Mutations in a minibinder against a phBC6A51-type homeodomain protein

The target is the homeodomain phBC6A51-type domain-containing protein from Eubacteriales.

Target sequence: MAGGSKKSSTKQELALVTLLESPSIGEAARKVGIGERTLWRWLQNPEFSERYRELKQQILHQAVSRLQSICGEAVNTLRDVMLDPKNLASARVTAARTVLEMAIKAAELEDLTARLEELERLAGVKSKGAVVR

Starting binder sequence: QSPLSKTQKEILKAVANAKSRIEAIEINLNAMEKALKRMKKHKHGGKKAQRKFEQATADFLVAFNLLMKALN

Predicted structure:
């Protein structure tokens, strides 16, 4: 049993995920089953801190990508309602108005994506393999 | 204190809130889709189905706008 080294690495991985889902270091430590002082000490470690930062950035990219997908599905549904003359006129108007309101917000979502990409460049996060697309 | 560090913290806090709000948006998208299916299949329920569609669309917009506000 390589308990000490393997145990610490496994606990640290659980702590990383738990930190991302918890409102505080104290709550995360309780959920993982470690002392708050221990978790705070791990956050001072450069390797642990860098991994935590990388996971945060990955979660943010996943969230934005999922929102973009959801918005596309919503637009498709709304377009279907708008363009079908068998639908009630007020439903068609509601759908058209909603598409316009979402279009106003779309630039904000694109700006967030660009800011995330710039933040990744400044932080020196991982490979440029997906640089263009 | 670094400008990058401050901006990064604000974005990551917004992401934690955004996960919960994305789930709420998906719930309201599903409700919109259900209402649309009823509008297409039930002539008798057209007015009620239309009202449900309008309500689900309003709920979706509220959830969407809350998420966009959290990401700012």
């Amino acid at each position: 049993m390589a308990g000490g080294s393997k145990k610490s690495s496994t606990k640290q991985e659980l702590a990383l995920v738990t930190l991302l889902e918890s409102p505080s270091i104290g709550e995360a430590a309780r959920k993982v089953g470690i002392g708050e002082r221990t978790l705070w000490r791990w956050l001072q470690n450069p390797e642990f801190s860098e991994r935590y930062r990388e996971l945060k950035q990955q979660i943010l990219h996943q969230a934005v990508s999922r929102l973009q997908s959801i918005c596309g599905e919503a637009v498709n549904t709304l377009r279907d309602v708008m363009l079908d003359p068998k639908n009630l006129a007020s439903a068609r108007v509601t759908a058209a108005r909603t598409v316009l309101e979402m279009a106003i917000k779309a630039a904000e979502l694109e700006d967030l994506t660009a800011r995330l990409e710039e933040l990744e460049r400044l932080a020196g996060v991982k490979s440029k393999g997906a640089v263009v697309r | 204190q670094s400008p990058l560090s401050k901006t990064q913290k604000e974005i990551l806090k917004a992401v934690a809130n955004a996960k919960s709000r994305i789930e709420a948006i998906e719930i309201n998208l599903n409700a919109m889709e259900k209402a649309l299916k009823r509008m297409k299949k039930h002539k008798h329920g057209g007015k009620k189905a239309q009202r449900k569609f309008e309500q689900a669309t309003a709920d979706f917009l509220v959830a969407f706008n809350l998420l966009m506000k959290a990401l700012n």

All structures here are computed models, and the effects on binding are estimates that no experiment has tested.

Round 1. E26A, in the binder's second helix, is predicted to be harmful. The original glutamate forms a salt bridge with target R66 and rests against target I70, whereas the alanine variant cannot be placed on the target with confidence. Alanine has neither the charge to pair with an arginine nor much reach, so the loss of these interactions is a likely cause. The starting design remains the parent sequence.

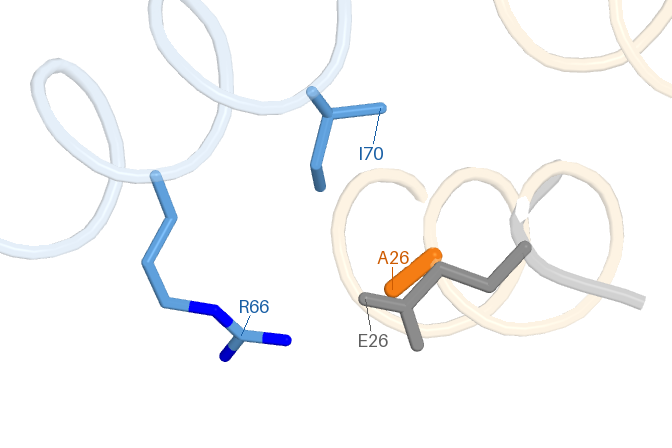
E26A beside target R66 and I70, with the old side chain in gray, the new one in orange and the target's residues in blue. These views use one predicted model apiece and draw its polar contacts as dashes; the discussion ignores those that don't recur across predictions.

Round 2. E26W also gives a poorer predicted binder, again with no reliable docking arrangement. Tryptophan offers plenty of surface for target I70, but it cannot replace the salt bridge to target R66. Since both a small and a large uncharged residue fall short, the position probably depends on its negative charge, although poor fit of the ring could contribute. E26 stays.

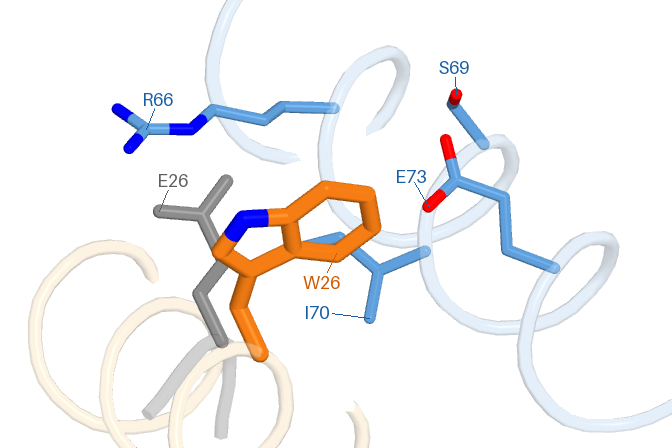
E26W laid onto the earlier design's pose, with target R66, S69, I70 and E73.

Round 3. With M32I, further along the second helix, the design is predicted to bind worse. The methionine lies against target L78, and the model finds no dependable placement for the isoleucine variant. Both residues are hydrophobic, which suggests that shape matters here. Methionine is long and flexible, while isoleucine branches next to the backbone and may be unable to fill the same space. The mutation is dropped.

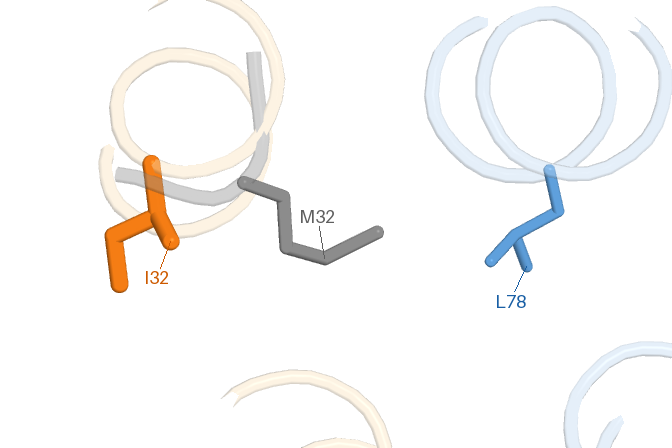
M32I laid onto the earlier design's pose, with target L78.

Round 4. N17G, near the end of the binder's first helix, comes out ahead in the prediction. Neither asparagine nor glycine keeps a steady contact with the target, so the contacts do not explain the gain. Glycine permits backbone angles that other residues disfavor and might ease the turn into the following loop, but that is conjecture. N17G becomes part of the parent sequence.

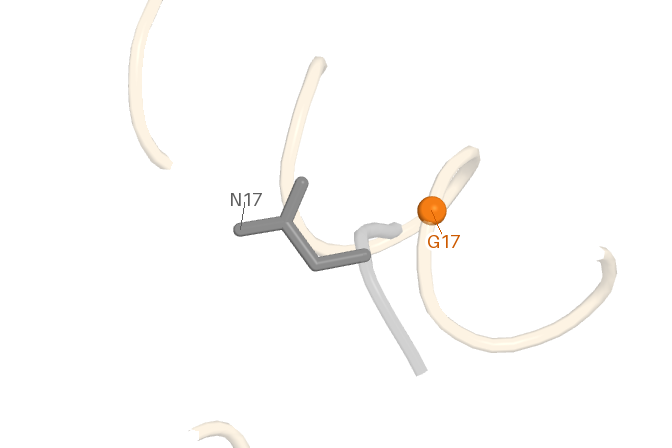
N17G, with no target residue close enough to be drawn.

Round 5. I22H, near the start of the second helix, is predicted to bind far better. The isoleucine sits against target A63 and R66, yet the histidine only grazes target L20, E21 and I59, because the whole binder settles into a different position. Binder S20 gains a hydrogen bond to the backbone of target L20, and binder L29 moves from target I70 to A63 and R66. Binder V15 loses its contact with target I59, and binder E26 leaves I70 while keeping its salt bridge to R66.

The benefit therefore seems to come from the new arrangement more than from the histidine's own contacts. One reading is that replacing a hydrophobic side chain with a more polar ring frees the A63 and R66 patch for binder L29. The parent sequence now carries both N17G and I22H.

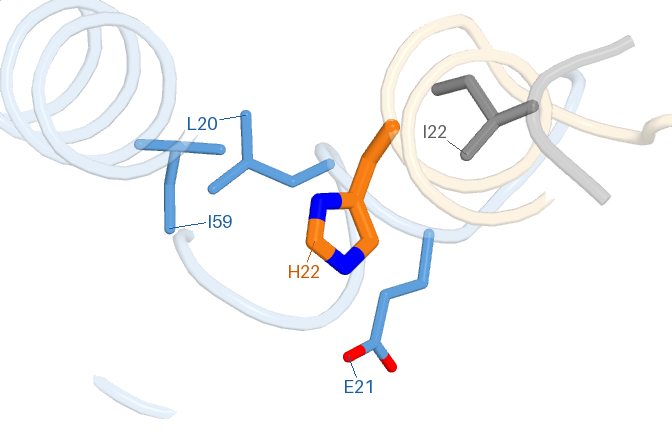
I22H with the old binder laid onto the new pose, showing target L20, E21 and I59.

Round 6. A58E, in the binder's third helix, leaves predicted binding about the same. The alanine has no lasting contact with the target, while the glutamate reaches target R97 and forms a salt bridge. The charges suit each other, but a pair at the edge of an interface may only repay the cost of shedding water and ordering flexible side chains. The parent sequence keeps A58.

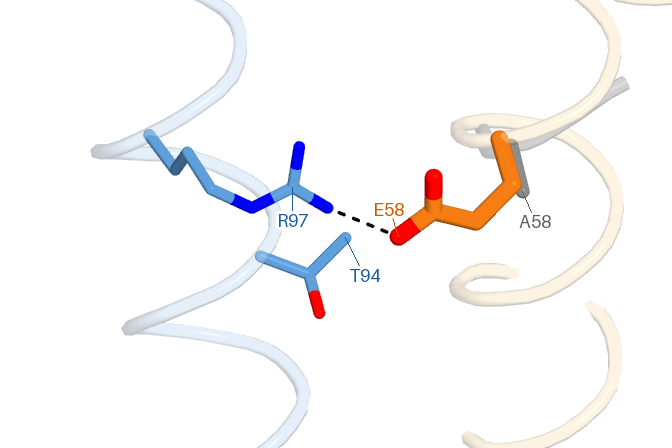
A58E with target T94 and R97.

Round 7. N72Q, at the binder's C-terminus, is predicted to be harmless but brings no gain. The asparagine makes no steady target contact, and the slightly longer glutamine just brushes target E108. Such a light touch from a probably mobile chain end would be expected to add little. The mutation is not carried forward.

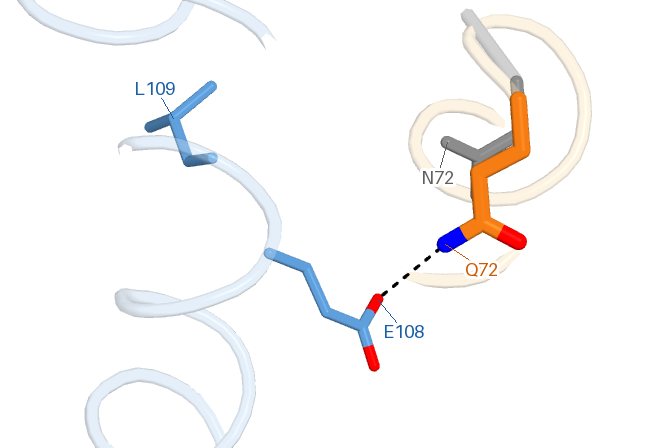
N72Q with target E108 and L109.

Round 8. The prediction is essentially unmoved by G46D, in the loop between the binder's second and third helices. Neither residue engages the target consistently. The loop appears to tolerate both the added charge and the loss of glycine's flexibility, and the parent sequence is unchanged.

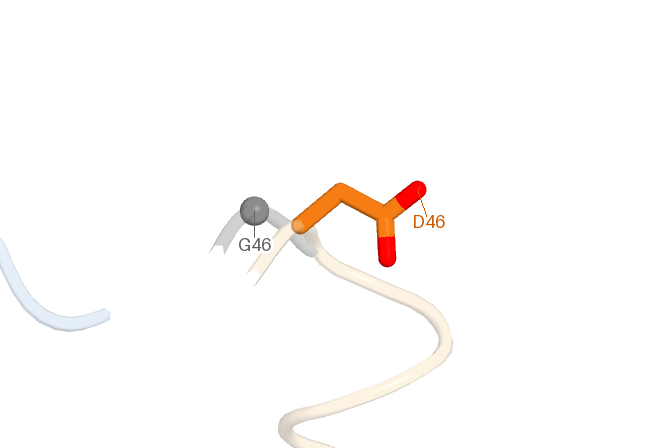
G46D, with no target residue near enough to be drawn.

Round 9. F64L, in the third helix, comes out level with the parent sequence in the prediction. The phenylalanine lies against target L67, C71, M102 and K105, and the smaller leucine retains only K105. Elsewhere, binder Q50 gains contact with target A91, binder L61 meets target T98, and binder N65 forms a hydrogen bond to target K105. These adjustments may offset the lost packing, which would explain how such a well-surrounded ring can be replaced at little cost. F64 is retained.

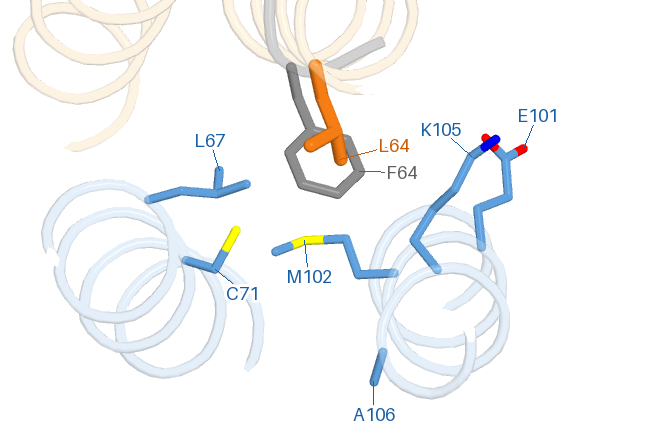
F64L with target L67, C71, E101, M102, K105 and A106.

Round 10. L61V, also in the third helix, is predicted neither to stabilize nor to destabilize the complex. The leucine rests on target E101, while the shorter valine makes only glancing contact with target T98 and E101. Packing a hydrocarbon side chain against a charged residue may be worth little to begin with, leaving little to lose. The parent sequence keeps L61.

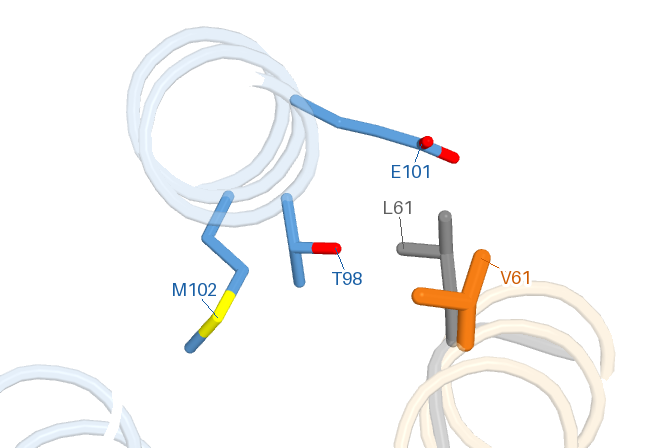
L61V with target T98, E101 and M102.

Round 11. With N65T, one helical turn further on, the design is predicted to bind about as well as before. The asparagine skims target E101 and K105. The threonine forms a hydrogen bond with K105, and binder L61 picks up contact with target T98. A hydroxyl is a suitable partner for lysine, but water can serve the same purpose, which may be why no advantage appears. The mutation is set aside.

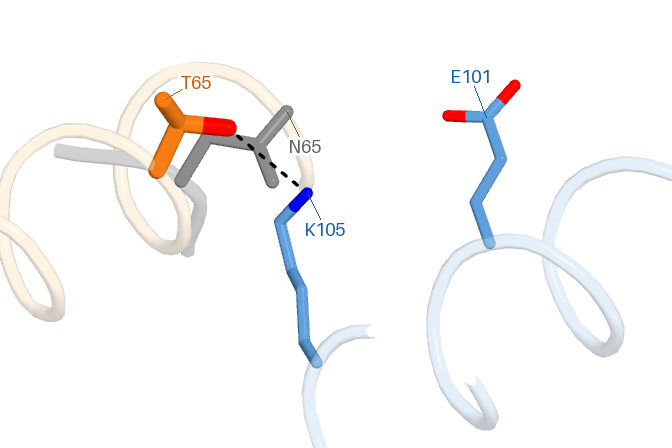
N65T with target E101 and K105.

Round 12. S20Q, in the loop joining the binder's first and second helices, makes a much poorer predicted binder. The serine forms a hydrogen bond to the backbone of target L20 and sits against target E21, but with glutamine the model no longer settles on a trustworthy complex. Glutamine can form hydrogen bonds too, so its length is the likelier problem: a close approach to the target backbone suits serine's short reach. The result suggests that this contact, gained in round 5, helps hold the shifted binder in place. S20 stays.

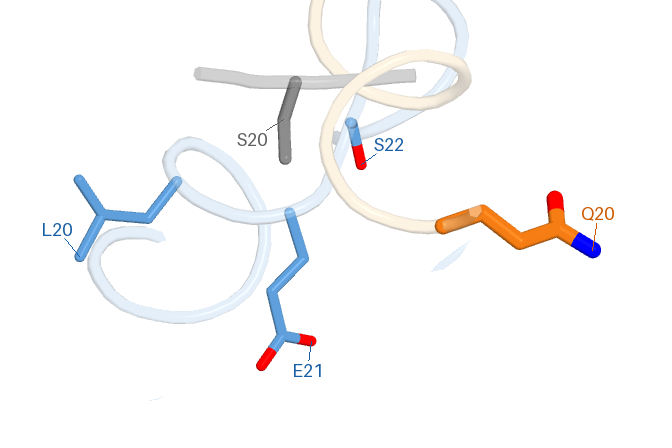
S20Q laid onto the earlier design's pose, with target L20, E21 and S22.

Round 13. K40Q, late in the second helix, has no clear effect on predicted binding. The lysine's salt bridge with target E73 gives way to a hydrogen bond with the same residue, and the glutamine also lies against target T77. Binder E33 loses its contact with target I70. A neutral hydrogen-bond donor thus appears to be an adequate partner for E73, but with no gain the parent sequence keeps K40.

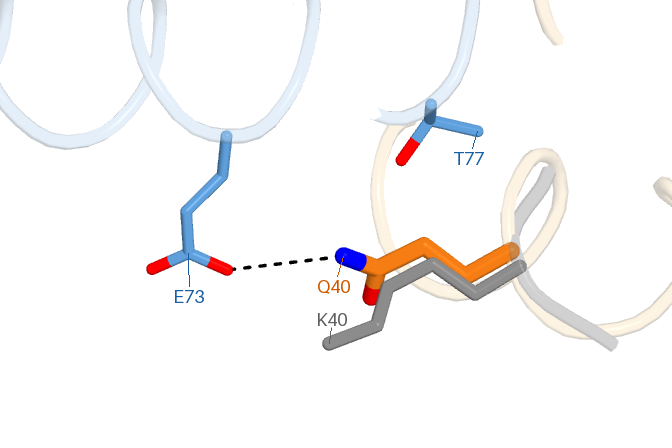
K40Q with target E73 and T77.

Round 14. T57S, in the third helix, is predicted to be harmless, though no more helpful than the threonine. Threonine fits against target T94 and T98, whereas serine, lacking the methyl group, only lightly touches them and target L78. Binder Q50 gains contact with target A91 and binder F53 with target L78, perhaps making up for the looser fit. The mutation is not adopted.

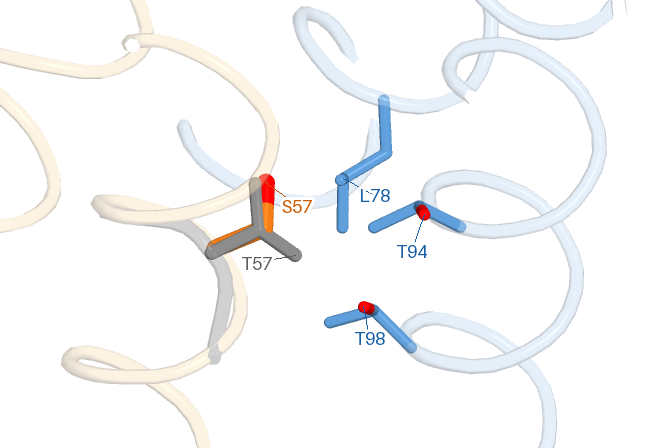
T57S with target L78, T94 and T98.

Round 15. L61F comes out neither ahead nor behind in the prediction. The phenylalanine keeps the leucine's contact with target E101 and extends to target M102. An aromatic ring is a reasonable neighbor for methionine, yet valine, leucine and phenylalanine all fare alike here, suggesting that size matters little at this position. L61 stays.

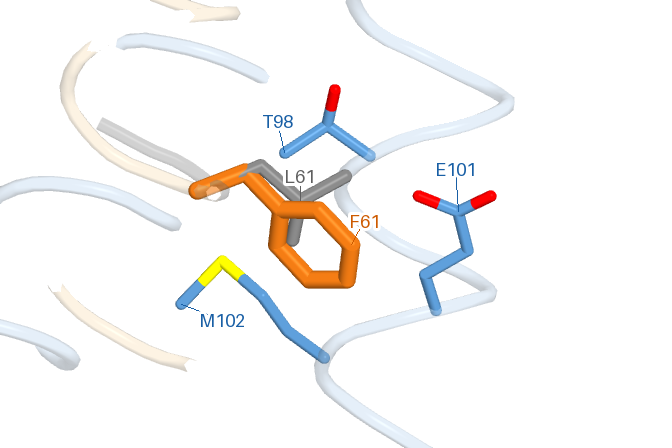
L61F with target T98, E101 and M102.

Round 16. L36K, in the second helix, yields an equally good predicted binder. The leucine lies against target E73 and A74. Lysine preserves that packing, presumably through its long hydrocarbon stem, reaches target I70 and forms a salt bridge with E73, while binder F53 gains contact with target L78. However, binder K40 loses its own bridge to E73, so the charge pair is in effect handed from one lysine to another. The parent sequence keeps L36.

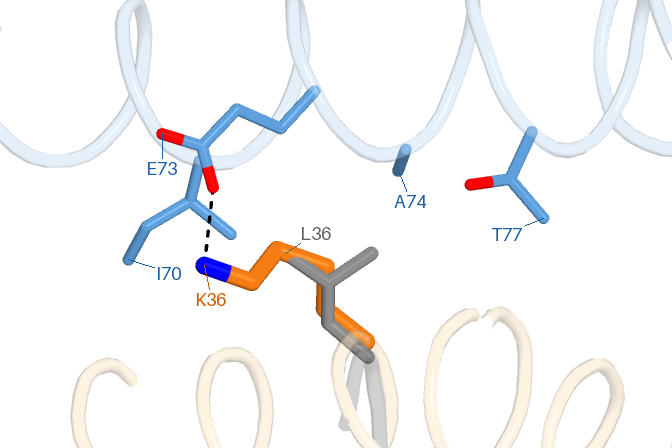
L36K with target I70, E73, A74 and T77.

The best design is the one from round 5, carrying N17G and I22H. It is predicted to bind far better than the starting design, and its interface is modeled with confidence.

Final binder sequence: QSPLSKTQKEILKAVAGAKSRHEAIEINLNAMEKALKRMKKHKHGGKKAQRKFEQATADFLVAFNLLMKALN

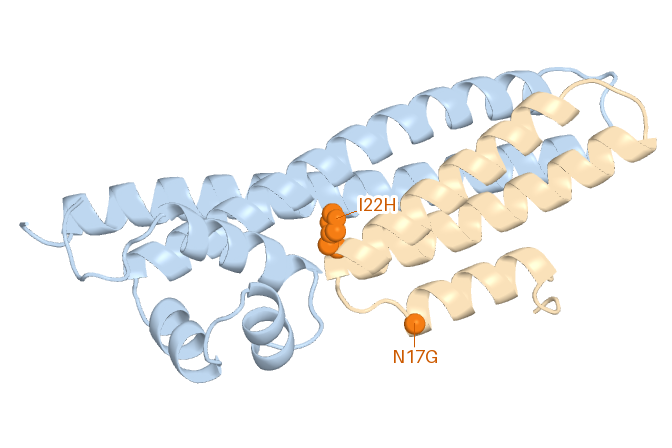
The whole final complex, with the target in pale blue, the binder in pale orange and the side chains that differ from the start as orange spheres.

The predictions favor a binder that covers the target's largely hydrophobic helical surface with nonpolar side chains. Binder L29, M32, F60 and F64 together cover target A63, L67, I70, C71, A74 and M102, while binder M39 meets target L78 and binder F53 meets target V81 and A95. Polar contacts frame this surface. Target R66 pairs with binder E26, N30 and E33, target E73 and D80 pair with binder K40 and K43, and binder Q50 and E54 form hydrogen bonds along the target stretch from N87 to A91. Many of these positions are never mutated, so their importance is inferred from the model alone.

The firmest predicted preferences are for a short hydrogen-bonding serine at binder position 20, against the backbone of target L20, and for histidine over isoleucine at position 22. Glycine is favored at 17, for reasons the contacts leave open. In the binder's original placement, the predictions also favor an acidic residue at 26 facing target R66 and a flexible methionine at 32. The changes to avoid are therefore lengthening residue 20, removing the charge at 26 and branching residue 32. Binder positions 36, 40, 57, 61 and 64 tolerate the alternatives tried, and extra polar contacts to target R97 or K105 bring no predicted gain.